# Mutating a minibinder against a Marinimicrobia ACT domain protein

Target, an ACT domain-containing protein from a Marinimicrobia bacterium: MNRIIITAIGKDRPGLVNKITKIINDNNGSIENSKMIKIDDQFAIIINFTIKGDSGLIEDELKSIEKLSFFCKQTKKSNMLQVHNNSFSIKGADDKGIMDSISNYFKNKSINITQIETYVEQAPTTGSPLFNMIVTFDENEKNFQKIKEDISEICEKMNLNLFESI

Starting binder, 72 residues: NKEKEKSRKIVRAFKKKAEEMIKNGEPFDEETFQKLMKEFEKKFEGLSEETKEKLRKRLRQVFDAYYSEYFN

The site comprised target strand residues, including Lys91, Asn161 and Phe163, a loop bearing Pro124, Thr125 and Thr126, and helical Glu156. The binder's third helix made most contacts, assisted by Arg8, Arg12 and Lys15 in its first helix. All structures and outcomes were computed, not measured, with a model's interface score judging binding.

## 1. R60Q/Q61V

This design was predicted to bind more tightly than the start and became the running best. In the binder's third helix, Gln60 hydrogen-bonded to target Thr125, while Val61 covered target Gly92 as well as Ala93. A compact hydrophobe plausibly suited those small residues, though either mutation could have helped.

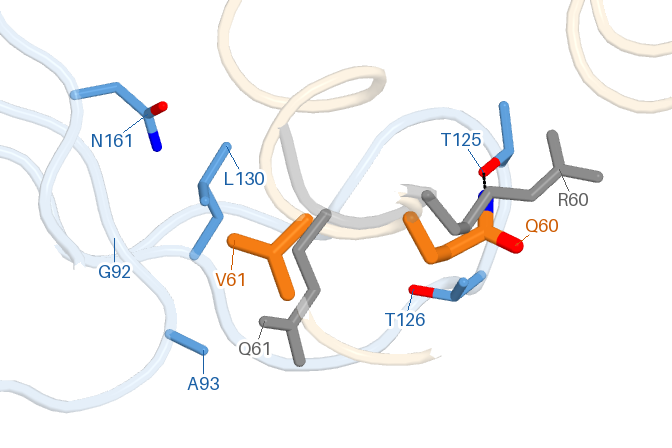
R60Q/Q61V beside target Gly92, Ala93, Thr125 and Thr126, with old side chains gray, new ones orange and target residues blue. Throughout, dashed lines are the polar contacts of just the one model drawn; a bond that most other predictions lack is treated as absent in the text.

## 2. R8I/V61D

The score was essentially unchanged, and the running best stood. Binder Ile8 only grazed target Glu156, and Asp61 kept target Ala93 but lost Gly92. A new hydrogen bond from binder Asp64 to target Thr126 may have compensated.

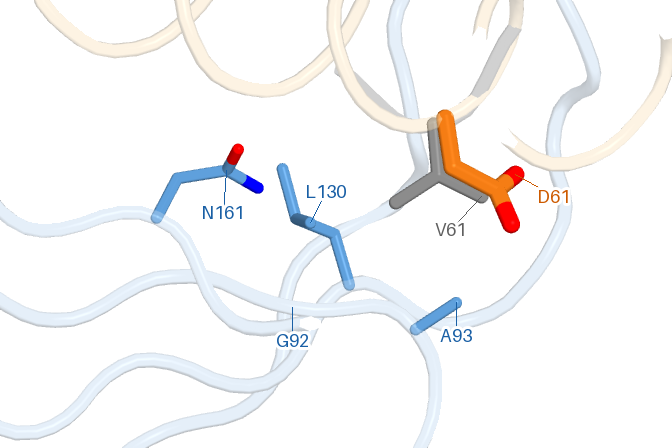
V61D near target Gly92 and Ala93.

## 3. V62I/D64Q/A65V

Predicted binding was far weaker, and the model could not place the binder reliably. Binder Asp64 had hydrogen-bonded to target Thr125, and Ala65 had nestled against target Lys91, Asn161 and Phe163. Larger side chains may have crowded this face, but no single mutation could be blamed.

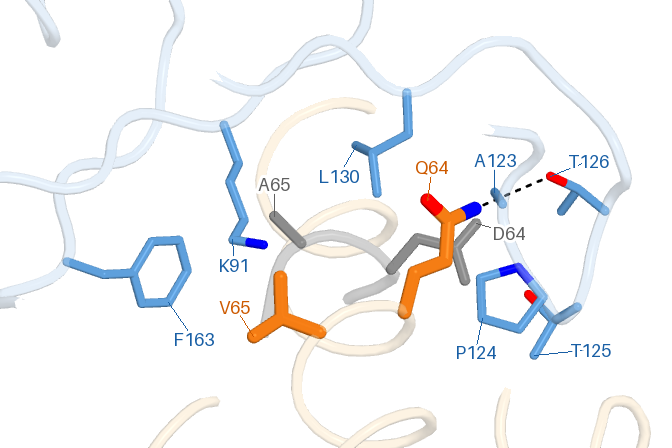
D64Q/A65V with target Lys91, Thr125 and Phe163.

## 4. F40M/E69F

The pair was superior by the score and was carried forward. Binder Phe69 lay against target Ser89, Lys91 and Phe163, giving up the glutamate's hydrogen bond and salt bridge. Aromatic packing probably outweighed those losses, although an indirect effect of Met40, off the interface in the second helix, remained possible.

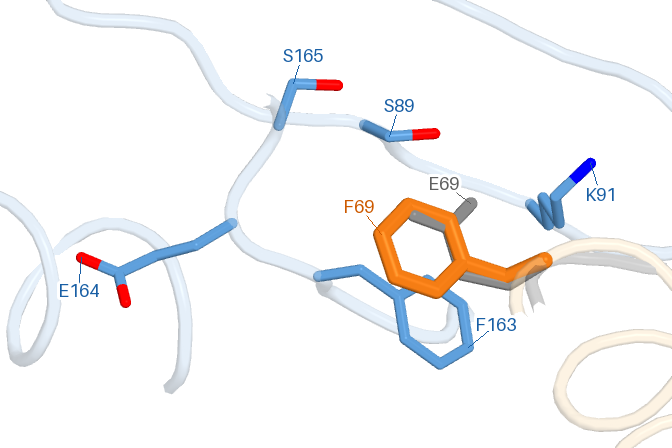
E69F beside target Ser89, Lys91 and Phe163.

## 5. R58H/Y66H/Y70E

This design was inferior to the running best by the score. Binder His58 lacked the arginine's hydrogen bond to target Asn159. His66 still met target Phe163, but Glu70 did not, suggesting a cost to stripping aromatic cover from that ring.

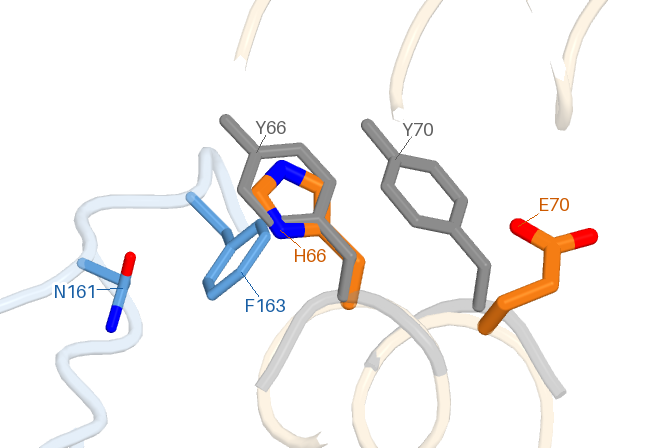
Y66H/Y70E near target Asn161 and Phe163.

## 6. R8Y/Q60R/V62S

Tighter binding was predicted, making this the running best. Binder Tyr8 rested against target Glu156 and Lys157, which the arginine had by then only brushed. Ser62 gave target Asn161 a hydrogen-bonding partner, while binder Lys15 lost its bond there. Restored Arg60 kept the glutamine's contacts, so positions 8 and 62 seemed the likelier contributors.

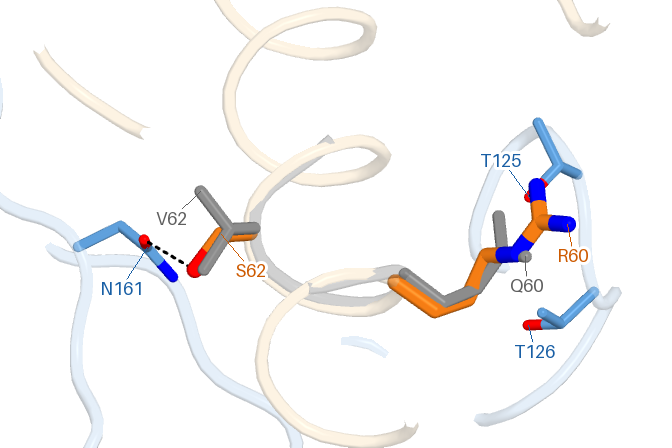
Q60R/V62S with target Thr125, Thr126 and Asn161.

## 7. Y67W/F69Y/Y70E

The model predicted weaker binding than for the running best. Binder Trp67 added contact with target Thr125. Tyr69 hydrogen-bonded to the backbone of target Glu164 but left Ser89 and Lys91, and Glu70 again lost target Phe163. The additions apparently did not repay the lost packing.

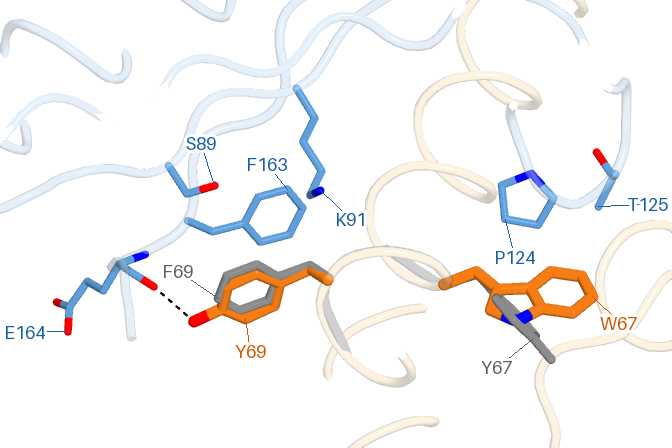
Y67W/F69Y near target Lys91, Pro124, Phe163 and Glu164.

## 8. R58K/F69L/N72Y

By the score, this design was far inferior. Binder Lys58 kept the hydrogen bond to target Asn159 but missed the Glu156 backbone. The smaller Leu69 lost target Ser89, binder Tyr70 came off target Phe163, and terminal Tyr72 made only glancing contact. Thinner cover on the strands may have mattered.

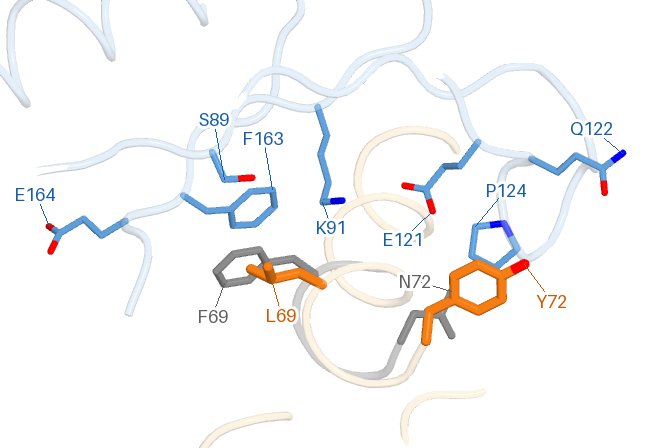
F69L/N72Y with target Ser89, Lys91, Glu121 and Phe163.

## 9. R58N/R60E

Replacing both arginines weakened predicted binding. Binder Asn58, much shorter, lost the hydrogen bonds to target Glu156 and Asn159. Glu60, whose carboxylate cannot donate a hydrogen bond, lost the one to target Thr125, and binder Phe63 also left that threonine.

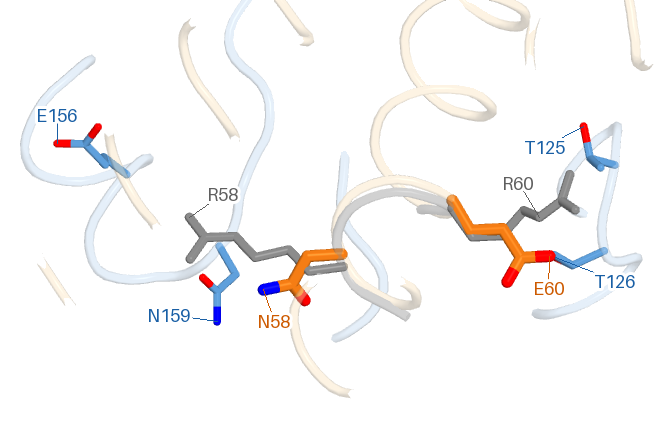
R58N/R60E near target Thr125, Thr126, Glu156 and Asn159.

## 10. R60G/Y66F/Y70W

This design was predicted to bind much more weakly. Binder Gly60 had no side chain to offer target Thr125 and Thr126, and may also have loosened the helix. Phe66 stayed against target Phe163, but Trp70 scarcely reached it, so a bigger ring did not mean better packing.

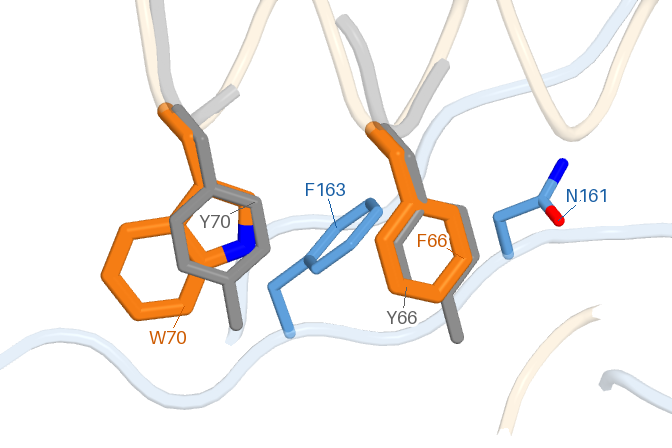
Y66F/Y70W beside target Asn161 and Phe163.

## 11. A65L/F69W

The pair was far inferior by the score, with no dependable bound arrangement. Both binder positions had faced target Lys91 and Phe163, and enlarging them together probably overfilled the space. As in design 3, a larger residue 65 accompanied an uncertain complex.

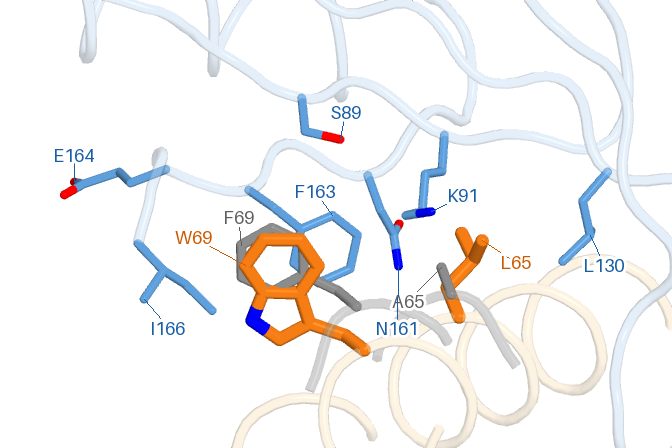
A65L/F69W with target Ser89, Lys91, Asn161 and Phe163.

## 12. R12Y/F69Y

Binding was predicted to be weaker. Binder Tyr12 forfeited the salt bridge to target Glu156, although binder Lys15 formed one instead. Tyr69 this time kept the phenylalanine's contacts and hydrogen-bonded to the target Glu164 backbone. Losing Arg12 was the more visible cost, but the hydroxyl at 69 could not be cleared.

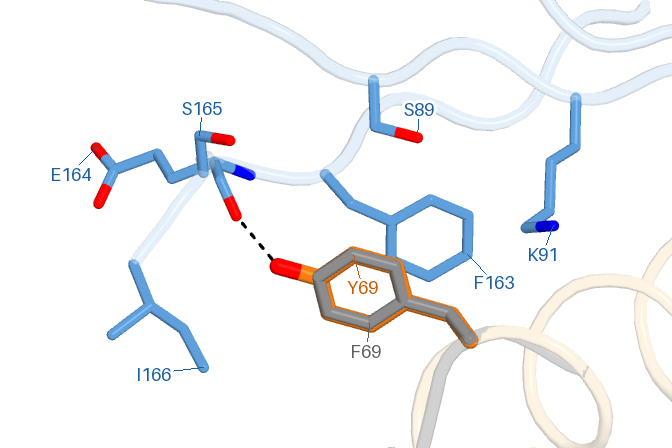
F69Y beside target Ser89, Lys91, Phe163 and Glu164.

## 13. R58Y/D64R/F69T

These mutations left the design far inferior by the score. Binder Arg64 reached the backbones of target Glu121 and Ser128, abandoning Pro124 and Thr125, and binder Arg60 and Phe63 also left that loop. Tyr58 hydrogen-bonded to target Leu160 and Asn161, and Thr69 to target Lys91, but the new bonds apparently could not replace the hold on the loop.

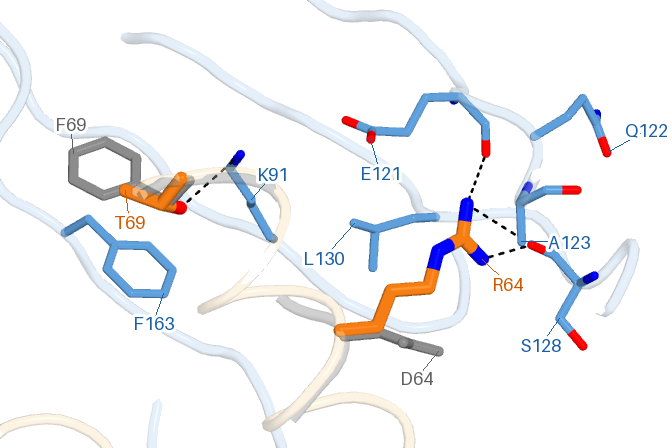
D64R/F69T near target Lys91, Glu121, Ser128 and Phe163.

## 14. K15L/Y67D/S68E

Much weaker binding was predicted. Binder Ser68 had hydrogen-bonded to target Lys91 and Glu121. Glu68 lost both bonds and brought its negative charge close to Glu121, a likely repulsion. Asp67 still touched target Pro124, while Leu15 lost the lysine's bond to the target Leu160 backbone.

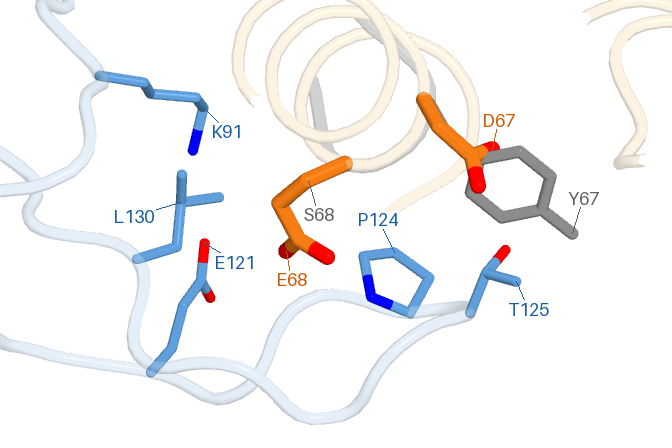
Y67D/S68E with target Lys91, Glu121 and Pro124.

## 15. R58I/V61A

This design was inferior by the score. Binder Ile58 touched target Asn159 without hydrogen bonding, and Ala61 seemed too small to cover target Gly92 and Ala93. Binder Phe63 and Asp64 also lost contacts with target Thr125.

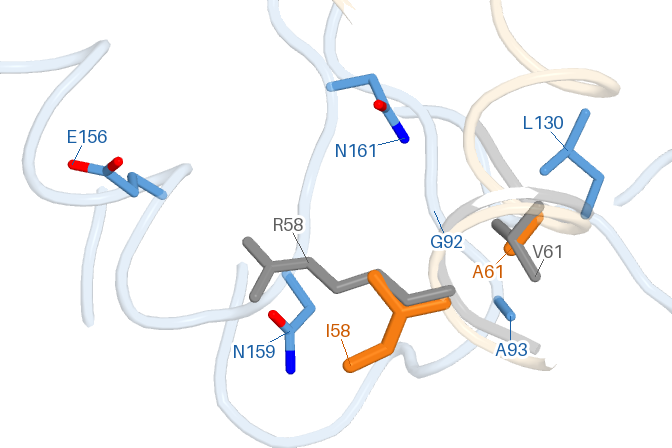
R58I/V61A near target Gly92, Ala93, Glu156 and Asn159.

## 16. N1S/K15D/T32S

Predicted to bind more tightly, this design became the running best. Binder Asp15 hydrogen-bonded to target Asn161. Binder Arg58 moved its hydrogen bonds from target Glu156 and Asn159 to Asn161 and the Leu160 backbone, which Lys15 had held. That shift also appeared in design 14, so it was not sufficient alone. Ser1 and Ser32 made no lasting target contact, making K15D the likeliest contributor, though it was not isolated.

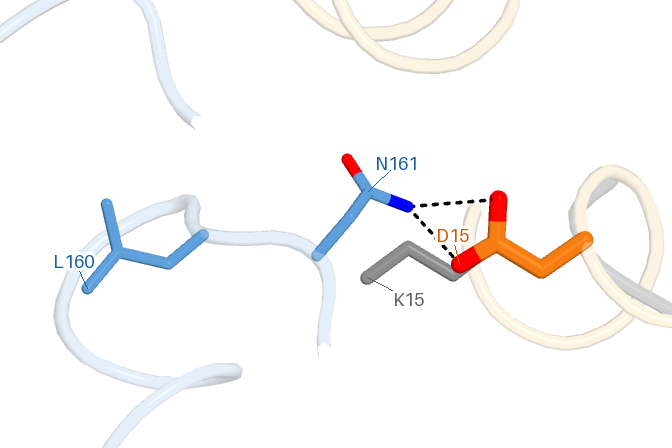
K15D beside target Leu160 and Asn161.

## 17. R12S/R60Y

The result was far inferior to the running best by the score. Binder Ser12 lost the salt bridge to target Glu156, while Tyr60 lost the hydrogen bond to target Thr125 and only skimmed Thr126. Two separate attachments thus went together, probably compounding the cost.

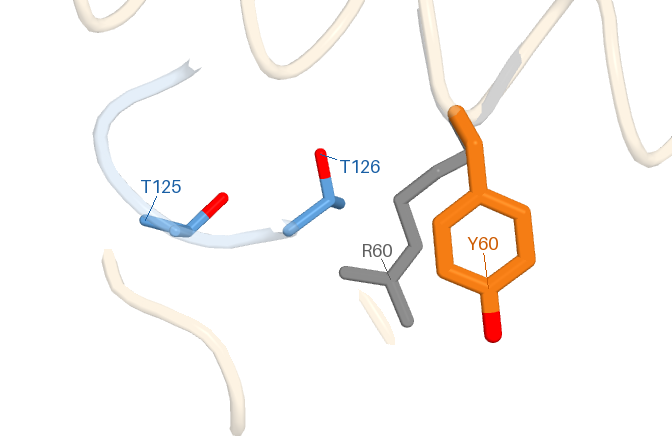
R60Y near target Thr125 and Thr126.

## The best design

Design 16 was best overall, with a confidently modelled interface and much tighter predicted binding than the start. It carried N1S/R8Y/K15D/T32S/F40M/Q61V/V62S/E69F.

Final sequence: SKEKEKSYKIVRAFDKKAEEMIKNGEPFDEESFQKLMKEMEKKFEGLSEETKEKLRKRLRVSFDAYYSFYFN

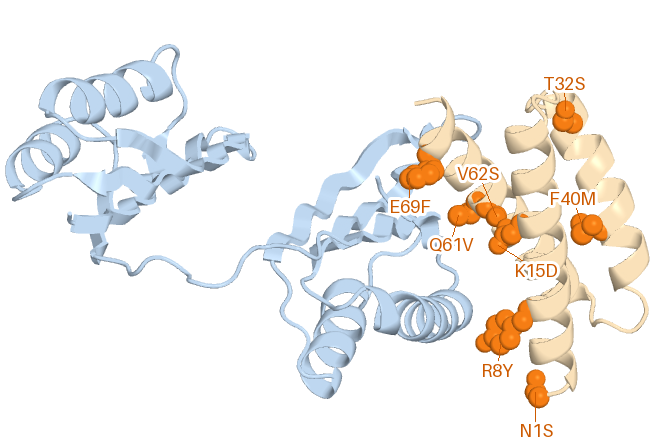
The final complex, with the target pale blue, the binder pale orange and side chains that differ from the start as orange spheres.

## What the predictions favored

Mutations always came in groups, so these preferences were inferred. On the target's strands, the predictions favored aromatic binder residues around Phe163 (Tyr66, Phe69 and Tyr70), with a small Ala65 beside them and a compact Val61 over Gly92 and Ala93. Small, neutral Ser68 suited target Lys91 and Glu121.

At the target's Thr125 loop, they favored binder Asp64 and a long hydrogen-bond donor, arginine or glutamine, at 60, flanked by Phe63 and Tyr67. Target Asn161 was best served by polar partners: binder Asp15, Arg58 and Ser62. Target Glu156 paired well with the charge of binder Arg12 and the ring of Tyr8.

The predictions argued against bulk at binder positions 64 and 65, negative charge at 68 or 70, and replacing Arg12, Arg58 or Phe69. Extra hydrogen bonds did not rescue designs that gave up the Thr125 loop or the packing around Phe163.